# Designing against a lysine-rich helix: a minibinder for an NADH oxidase

A phenylalanine on a helix, with lysines before and after it in the chain, gives this site its character. A binder here has to offer nonpolar surface to the aromatic ring while also satisfying a crowd of positive charges. The target is an NADH oxidase from a Flavobacteriales bacterium, or possibly one domain of it, and the binder is an 87-residue minibinder. Every effect described below, like every structure, was computed by a model, not measured.

Target sequence: MTAEELKNKIDKKSNIQIIDLREEYEFEDGSICNTNIPMGEVINRLHEINNKGEVVMFCKSGKRSKSMVFMLQKKFGLKHIQQLEGGYEAWCENN

Starting binder sequence: QKLKLESTEEPQKDENGNYTLFILISRPKDSKRPSSYLVQITGPDEASVSAAAKKIIAALNKVDDPEDLDLESLPLAPGVEAELDVD

The phenylalanine is the target's F70. Near it lie M39, I43, M68 and M71, which are nonpolar, and K63, R64, K66, K74 and K75, which are positively charged. In the starting design, the binder's F22 and T20 packed on F70, while L24 sat among M39, M68 and M71. Around this core, the binder's E6 paired with K75, E83 with K63, and D87 with R64. Each variant below was compared with the best design up to that point, called the reference.

## L24E + D85K

L24 lay on a central strand of the binder, and D85 in a loop near its end. Applied to this binder, L24E + D85K was predicted to be detrimental to binding the target, so the reference stayed as it was. L24 had packed on M39, M68 and M71, and D85 on K63. Neither new side chain was placed confidently, so its contacts could not be read. A likely reason is charge: glutamate suits a cluster of methionines poorly, and lysine at 85 would face another lysine. The two effects were not separated.

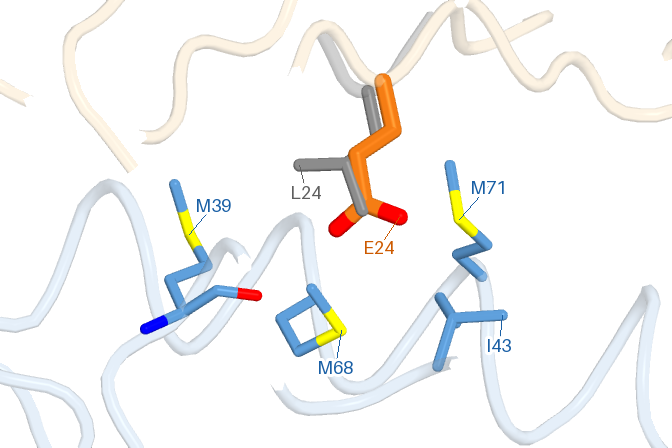
L24E laid onto the earlier design's pose, with the old side chain in gray, the new one in orange and the target's M39, I43, M68 and M71 in blue. Dashes in these pictures mark polar contacts in a single prediction; the description keeps to bonds found in a majority of the models.

## E9S

E9 sat in a binder loop, against K75 of the target. After E9S, the predicted affinity for the target was about the same, and the reference was kept. S9 packed on M71 instead of K75. Its neighbors shifted too: S7 touched M71 and added a hydrogen bond to K75, and the backbone of T8 also bonded to K75. These new contacts may have made up for the lost glutamate.

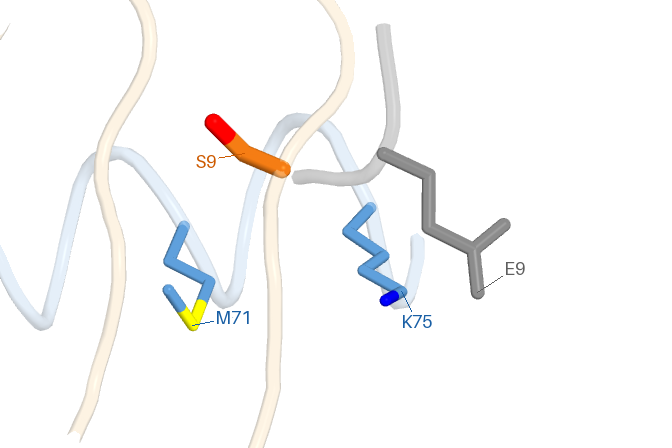
E9S, with the old binder laid onto the new pose and the target's M71 and K75 shown.

## Q12D + T20Y + I23Y

Q12 and T20 were strand residues that both packed on F70, and I23 was a strand residue with no steady target contact. Versus the reference, Q12D + T20Y + I23Y was predicted to bind about equally well, and it was not carried forward. D12 gave up F70 and K74 for packing and a salt bridge with K75. Y20 stayed on F70 and reached K75 as well, while Y23 still touched nothing steadily. Elsewhere, S36 lost its packing on M39. The new charge pair may have been offset by the lost packing, though the combination hides what each mutation did.

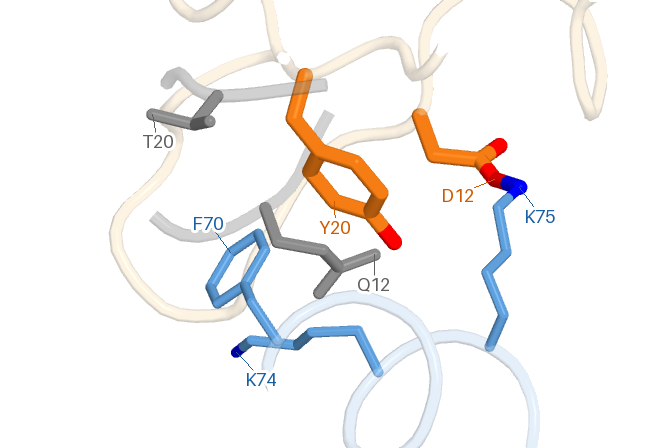
T20Y and Q12D beside the target's F70, K74 and K75.

## S36A + D85V

S36 was a strand residue with several polar contacts, and D85 again was the loop residue packed on K63. Against the reference, the S36A + D85V variant was predicted to win on affinity, and it became the new reference. S36 had packed on M39 and hydrogen-bonded to G40 and R64. A36 kept only the packing on M39, while the neighboring S35 gained a hydrogen bond to the backbone of G40. V85 still packed on K63. Fewer polar contacts do not explain a gain, and the pair leaves open which mutation brought it.

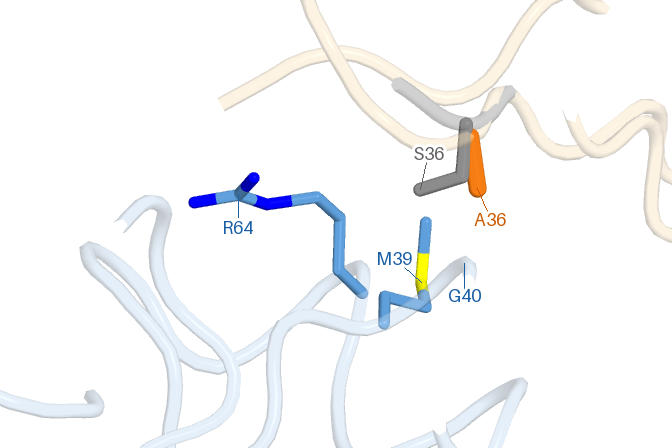
S36A beside the target's M39, G40 and R64.

## L24R + A36E + L38F

All three positions were on binder strands facing the methionine-rich part of the site. Applied to this binder, L24R + A36E + L38F was predicted to be strongly detrimental to binding the target, and the reference stood. L24 had packed on M39, I43, M68 and M71, A36 on M39, and L38 on M39, R64 and S67. None of the replacements was placed with confidence. Two charged side chains entering a largely nonpolar patch are a plausible cause, but the share owed to the bulkier F38 is unknown.

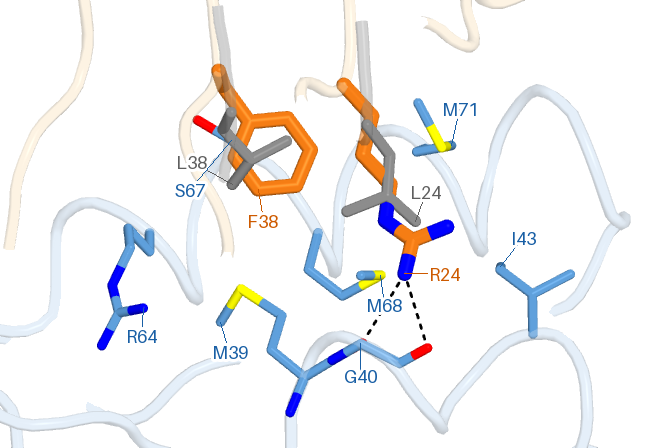
L24R and L38F beside the target's M39, G40, I43, R64, S67, M68 and M71.

## E9D

Here the loop position near K75 was changed alone, to a shorter acid. After E9D, the predicted affinity for the target was about the same, so the reference did not change. E9 had made only marginal contact with K75, and D9 made no steady contact at all. With so little at stake in either form, a small effect is unsurprising.

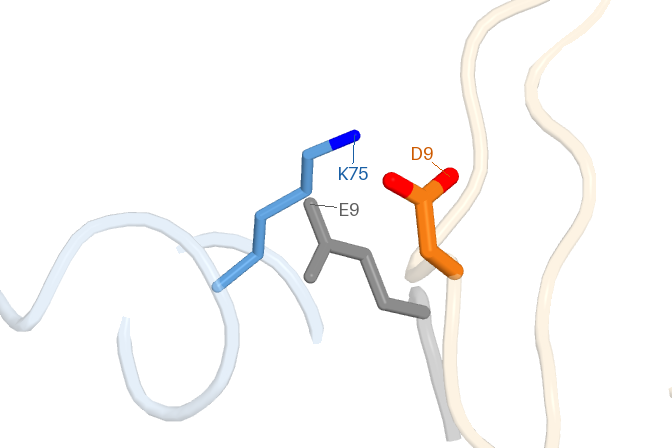
E9D beside the target's K75.

## E9D + F22L

The same loop mutation returned, now joined by one at F22, the strand residue resting on S67 and F70. Versus the reference, E9D + F22L was predicted to bind better, and it was carried forward. L22 kept S67 and F70 and added M71. D9 now formed a salt bridge with K75, and the binder's Q40 gained a hydrogen bond to S67. Since E9D alone had made little difference, F22L probably mattered, either directly or by acting together with D9. Leucine is smaller than phenylalanine but still nonpolar, which fits its place beside F70 and M71.

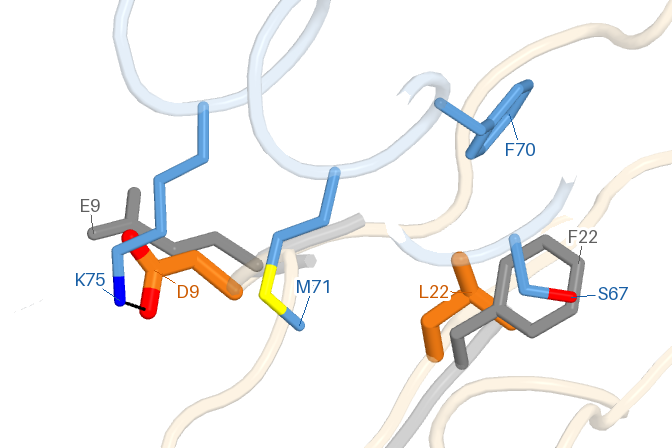
F22L and E9D beside the target's S67, F70, M71 and K75.

## L3F

L3 was in a loop near the start of the binder, without steady target contact. Against the reference, the L3F variant was predicted to win on affinity, and it became the new reference. F3 did not touch the target steadily either. The contacts therefore offer no explanation; an effect within the binder itself is possible, but nothing here shows one.

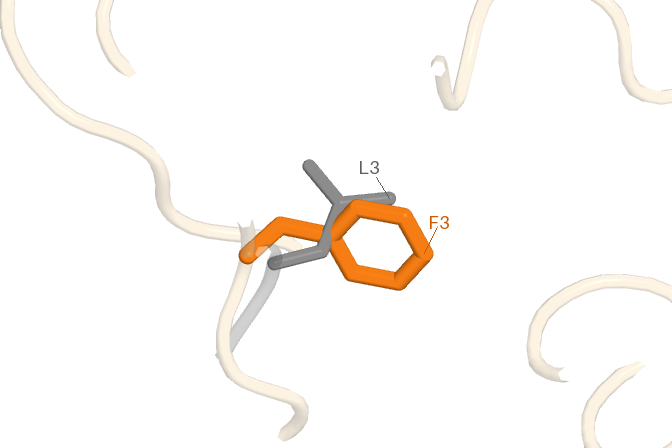
L3F, with no target residue close enough to be drawn.

## T8L + Q12E + L38M

T8 was a loop residue packed on M71, Q12 a strand residue on F70 and K74, and L38 a strand residue on M39 and R64. Applied to this binder, T8L + Q12E + L38M was predicted to be beneficial for binding the target, and the triple was kept. L8 packed on F70, M71 and K75, a wider footprint than threonine's. E12 held the same two partners as Q12, and M38 exchanged R64 for S67 and M68 while staying on M39. The larger nonpolar side chain at 8 is a reasonable source of the gain, but the three mutations were not tested apart.

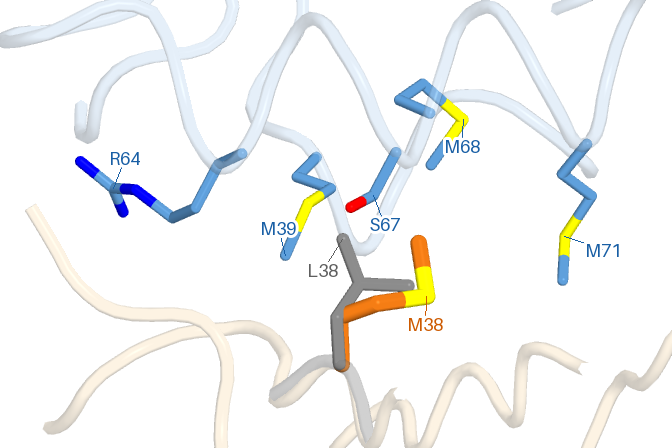
L38M beside the target's M39, R64, S67, M68 and M71.

## E15W + L24W

E15, in a loop, formed a salt bridge with K66, and L24 packed on M39, I43 and M71. After E15W + L24W, the predicted affinity for the target was much lower, and the reference stayed. W15 packed on K66, V69, F70 and Q73, while W24 touched M39, G40, M68 and M71 but lost I43. The binder's K13 and E83 gained polar contacts with K74 and K63. At the other end of the balance, E6 lost its salt bridge with K75 and its packing on F76, and S7 lost its backbone hydrogen bond to K75. Tryptophan's bulk may have displaced these neighbors, so more contact at the mutated positions did not mean a better interface.

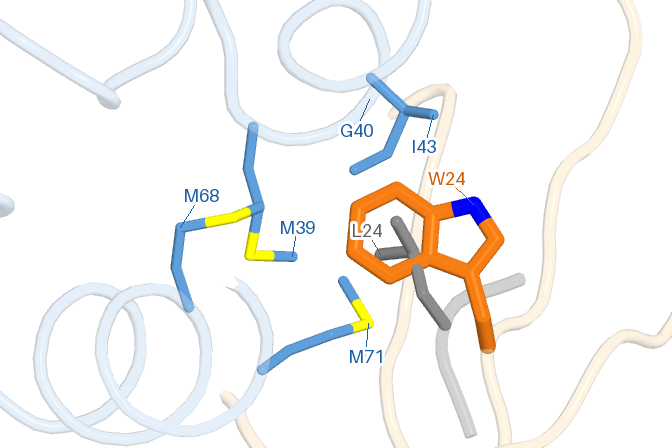
L24W beside the target's M39, G40, I43, M68 and M71.

## L21Y + R27N + A51E

These three positions, on a strand, in a loop and on a helix, all lacked steady target contact. Versus the reference, L21Y + R27N + A51E was predicted to bind better, and it became the new reference. None of the new side chains gained a steady contact, and L8 even lost its packing on K75. The contacts do not account for the improvement, nor can it be assigned to one mutation.

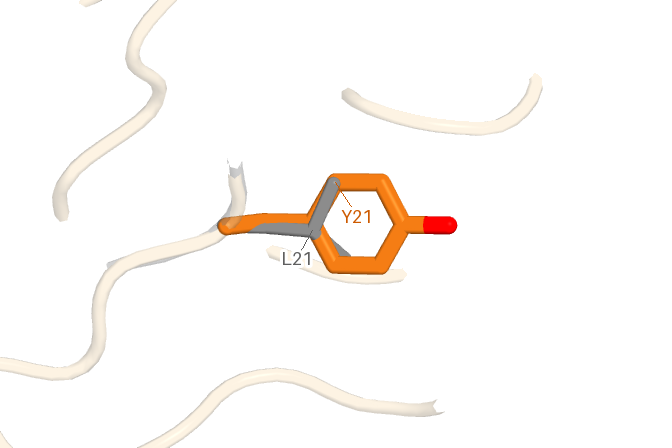
L21Y, with no target residue close enough to be drawn.

## E6P + P34R + D87Q

E6 paired with K75 and packed on F76, P34 lay at the fringe near E23, and D87 bound S61 and R64 from the end of the chain. Against the reference, the E6P + P34R + D87Q variant was predicted to lose on affinity, and it was set aside. P6 packed on I43 instead. R34 ended up close to R64, a like charge. Q87 kept backbone hydrogen bonds to S61 and R64 but lost the salt bridge and its side chain's bonds to S61. M38 gained packing on M71. The likeliest common thread is the loss of two acids that had paired with basic target residues.

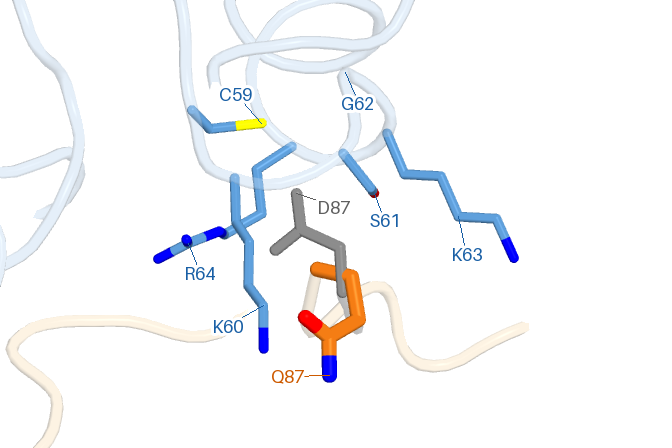
D87Q beside the target's C59, K60, S61, G62, K63 and R64.

## S26P + E46P

S26, on a strand, used its side chain to hydrogen-bond to the backbone of G40, while E46, on the binder's helix, had no steady target contact. Applied to this binder, S26P + E46P was predicted to be roughly neutral for binding the target, and the reference was retained. P26 lost the bond to G40, and P46 made no contact. That single hydrogen bond may therefore contribute little, unless E46P masked its loss.

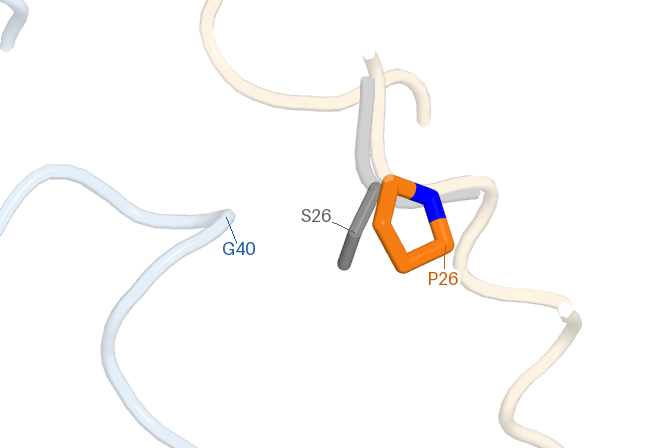
S26P beside the target's G40.

## E12R + E15Q + D87E

All three positions held acids facing the target's basic residues. After E12R + E15Q + D87E, the predicted affinity for the target was lower, and the variant was not adopted. R12 still packed on F70 and K74 and added a hydrogen bond to the backbone of K74. Q15 lost the salt bridge with K66. E87 kept only backbone hydrogen bonds to S61, without the salt bridge to R64. L24 gained packing on I43. Less negative charge opposite a basic surface is the simplest reading, although E87 shows that keeping the charge did not keep the contact.

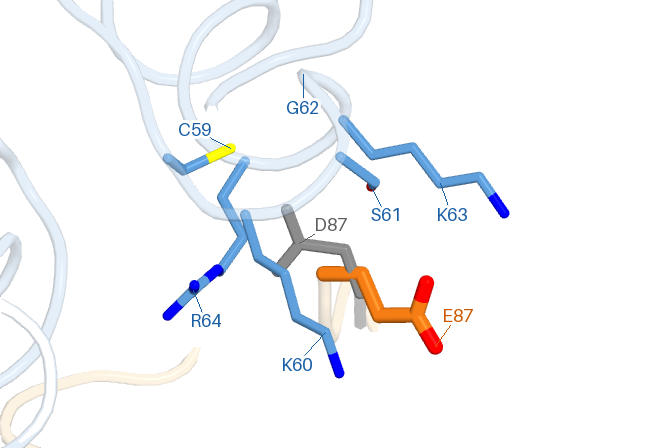
D87E beside the target's C59, K60, S61, G62, K63 and R64.

## L8T + L22P + A36S

Two of these mutations, L8T and A36S, restored residues of the starting design, while L22P put a proline into a strand. Versus the reference, L8T + L22P + A36S was predicted to bind far worse, and the reference held. L8 had packed on F70 and M71; T8 made only marginal contacts there and with K74 and K75. P22 kept F70 and M71 but lost S67. S36 stayed on M39 and regained a hydrogen bond to the backbone of G40. Elsewhere, E6 traded F76 for I43, L24 added M68, and D14 lost F70. Reduced nonpolar surface at position 8 probably contributed, but the set cannot be untangled.

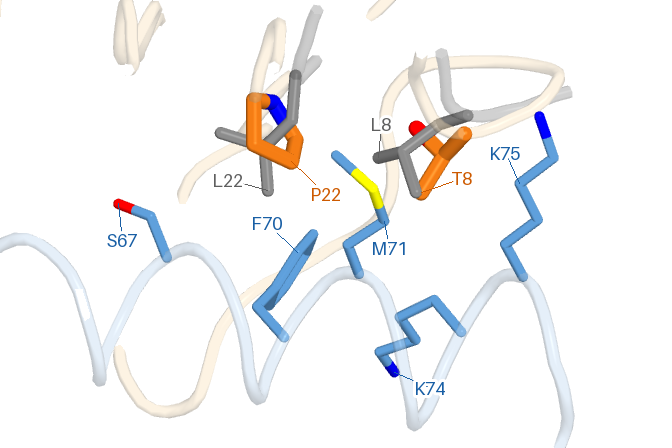
L22P and L8T beside the target's S67, F70, M71, K74 and K75.

## T20V

T20 packed on F70 from a binder strand. Against the reference, the T20V variant was predicted to tie on affinity, near enough, and the reference was left unchanged. V20 packed on F70 just as T20 had. D14 lost its packing on F70 and E15 its salt bridge with K66. The similar size of valine and threonine fits the small effect.

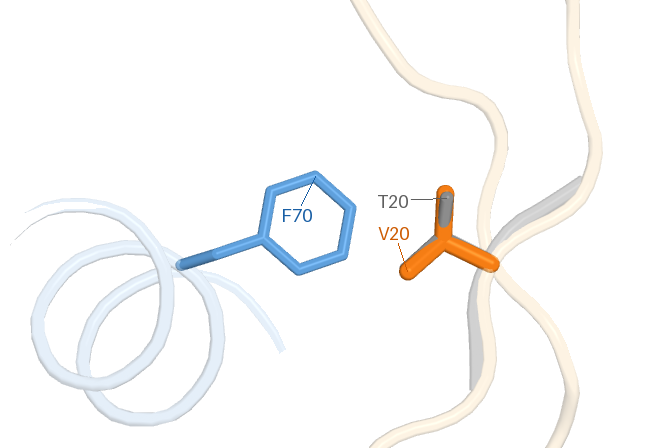
T20V beside the target's F70.

## The best design

The best design overall was the L21Y + R27N + A51E variant, with all the mutations carried forward before it. Its predicted affinity was far higher than that of the starting design, and its modelled interface was confident.

Final binder sequence: QKFKLESLDEPEKDENGNYTYLILISNPKDSKRPSAYMVQITGPDEASVSEAAKKIIAALNKVDDPEDLDLESLPLAPGVEAELVVD

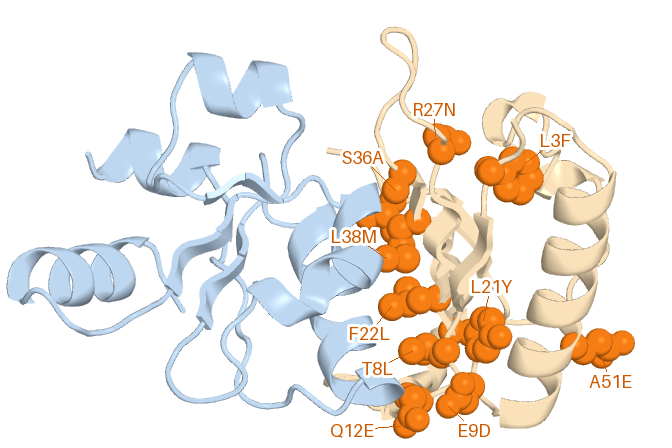
The whole final complex, with the target in pale blue, the binder in pale orange and the side chains that differ from the start as orange spheres.

## What this target wants from a binder

The predictions favored a nonpolar center with acids around it. Binder positions 8, 22, 24 and 38 carried the center, against F70 and the methionines M39 and M71. Leucine was favored at 8 and 22, and methionine at 38 came in with a winning set. At 24, leucine outlasted glutamate, arginine and tryptophan, though each arrived with other mutations. Alanine at 36 likewise appeared in a gain, and its return to serine in a loss, but never alone.

Around that center, the predictions favored acids at 6, 15 and 87, facing K75, K66 and R64. Variants that replaced them scored worse, always in company. At 87 even glutamate appeared in a losing set, so aspartate looks like the safer choice. Position 12 accepted glutamine, aspartate or glutamate, while arginine came with a loss. Position 9 was forgiving: serine and aspartate each did about as well as glutamate when tested alone. Position 20 also tolerated change, provided the side chain still packed on F70.

What the predictions advise against is charge or excess bulk at 24, and added positive charge facing the lysines and arginine. They also caution against counting contacts as if each were worth the same: S36A came with a gain despite lost hydrogen bonds, and L3F helped without touching the target at all.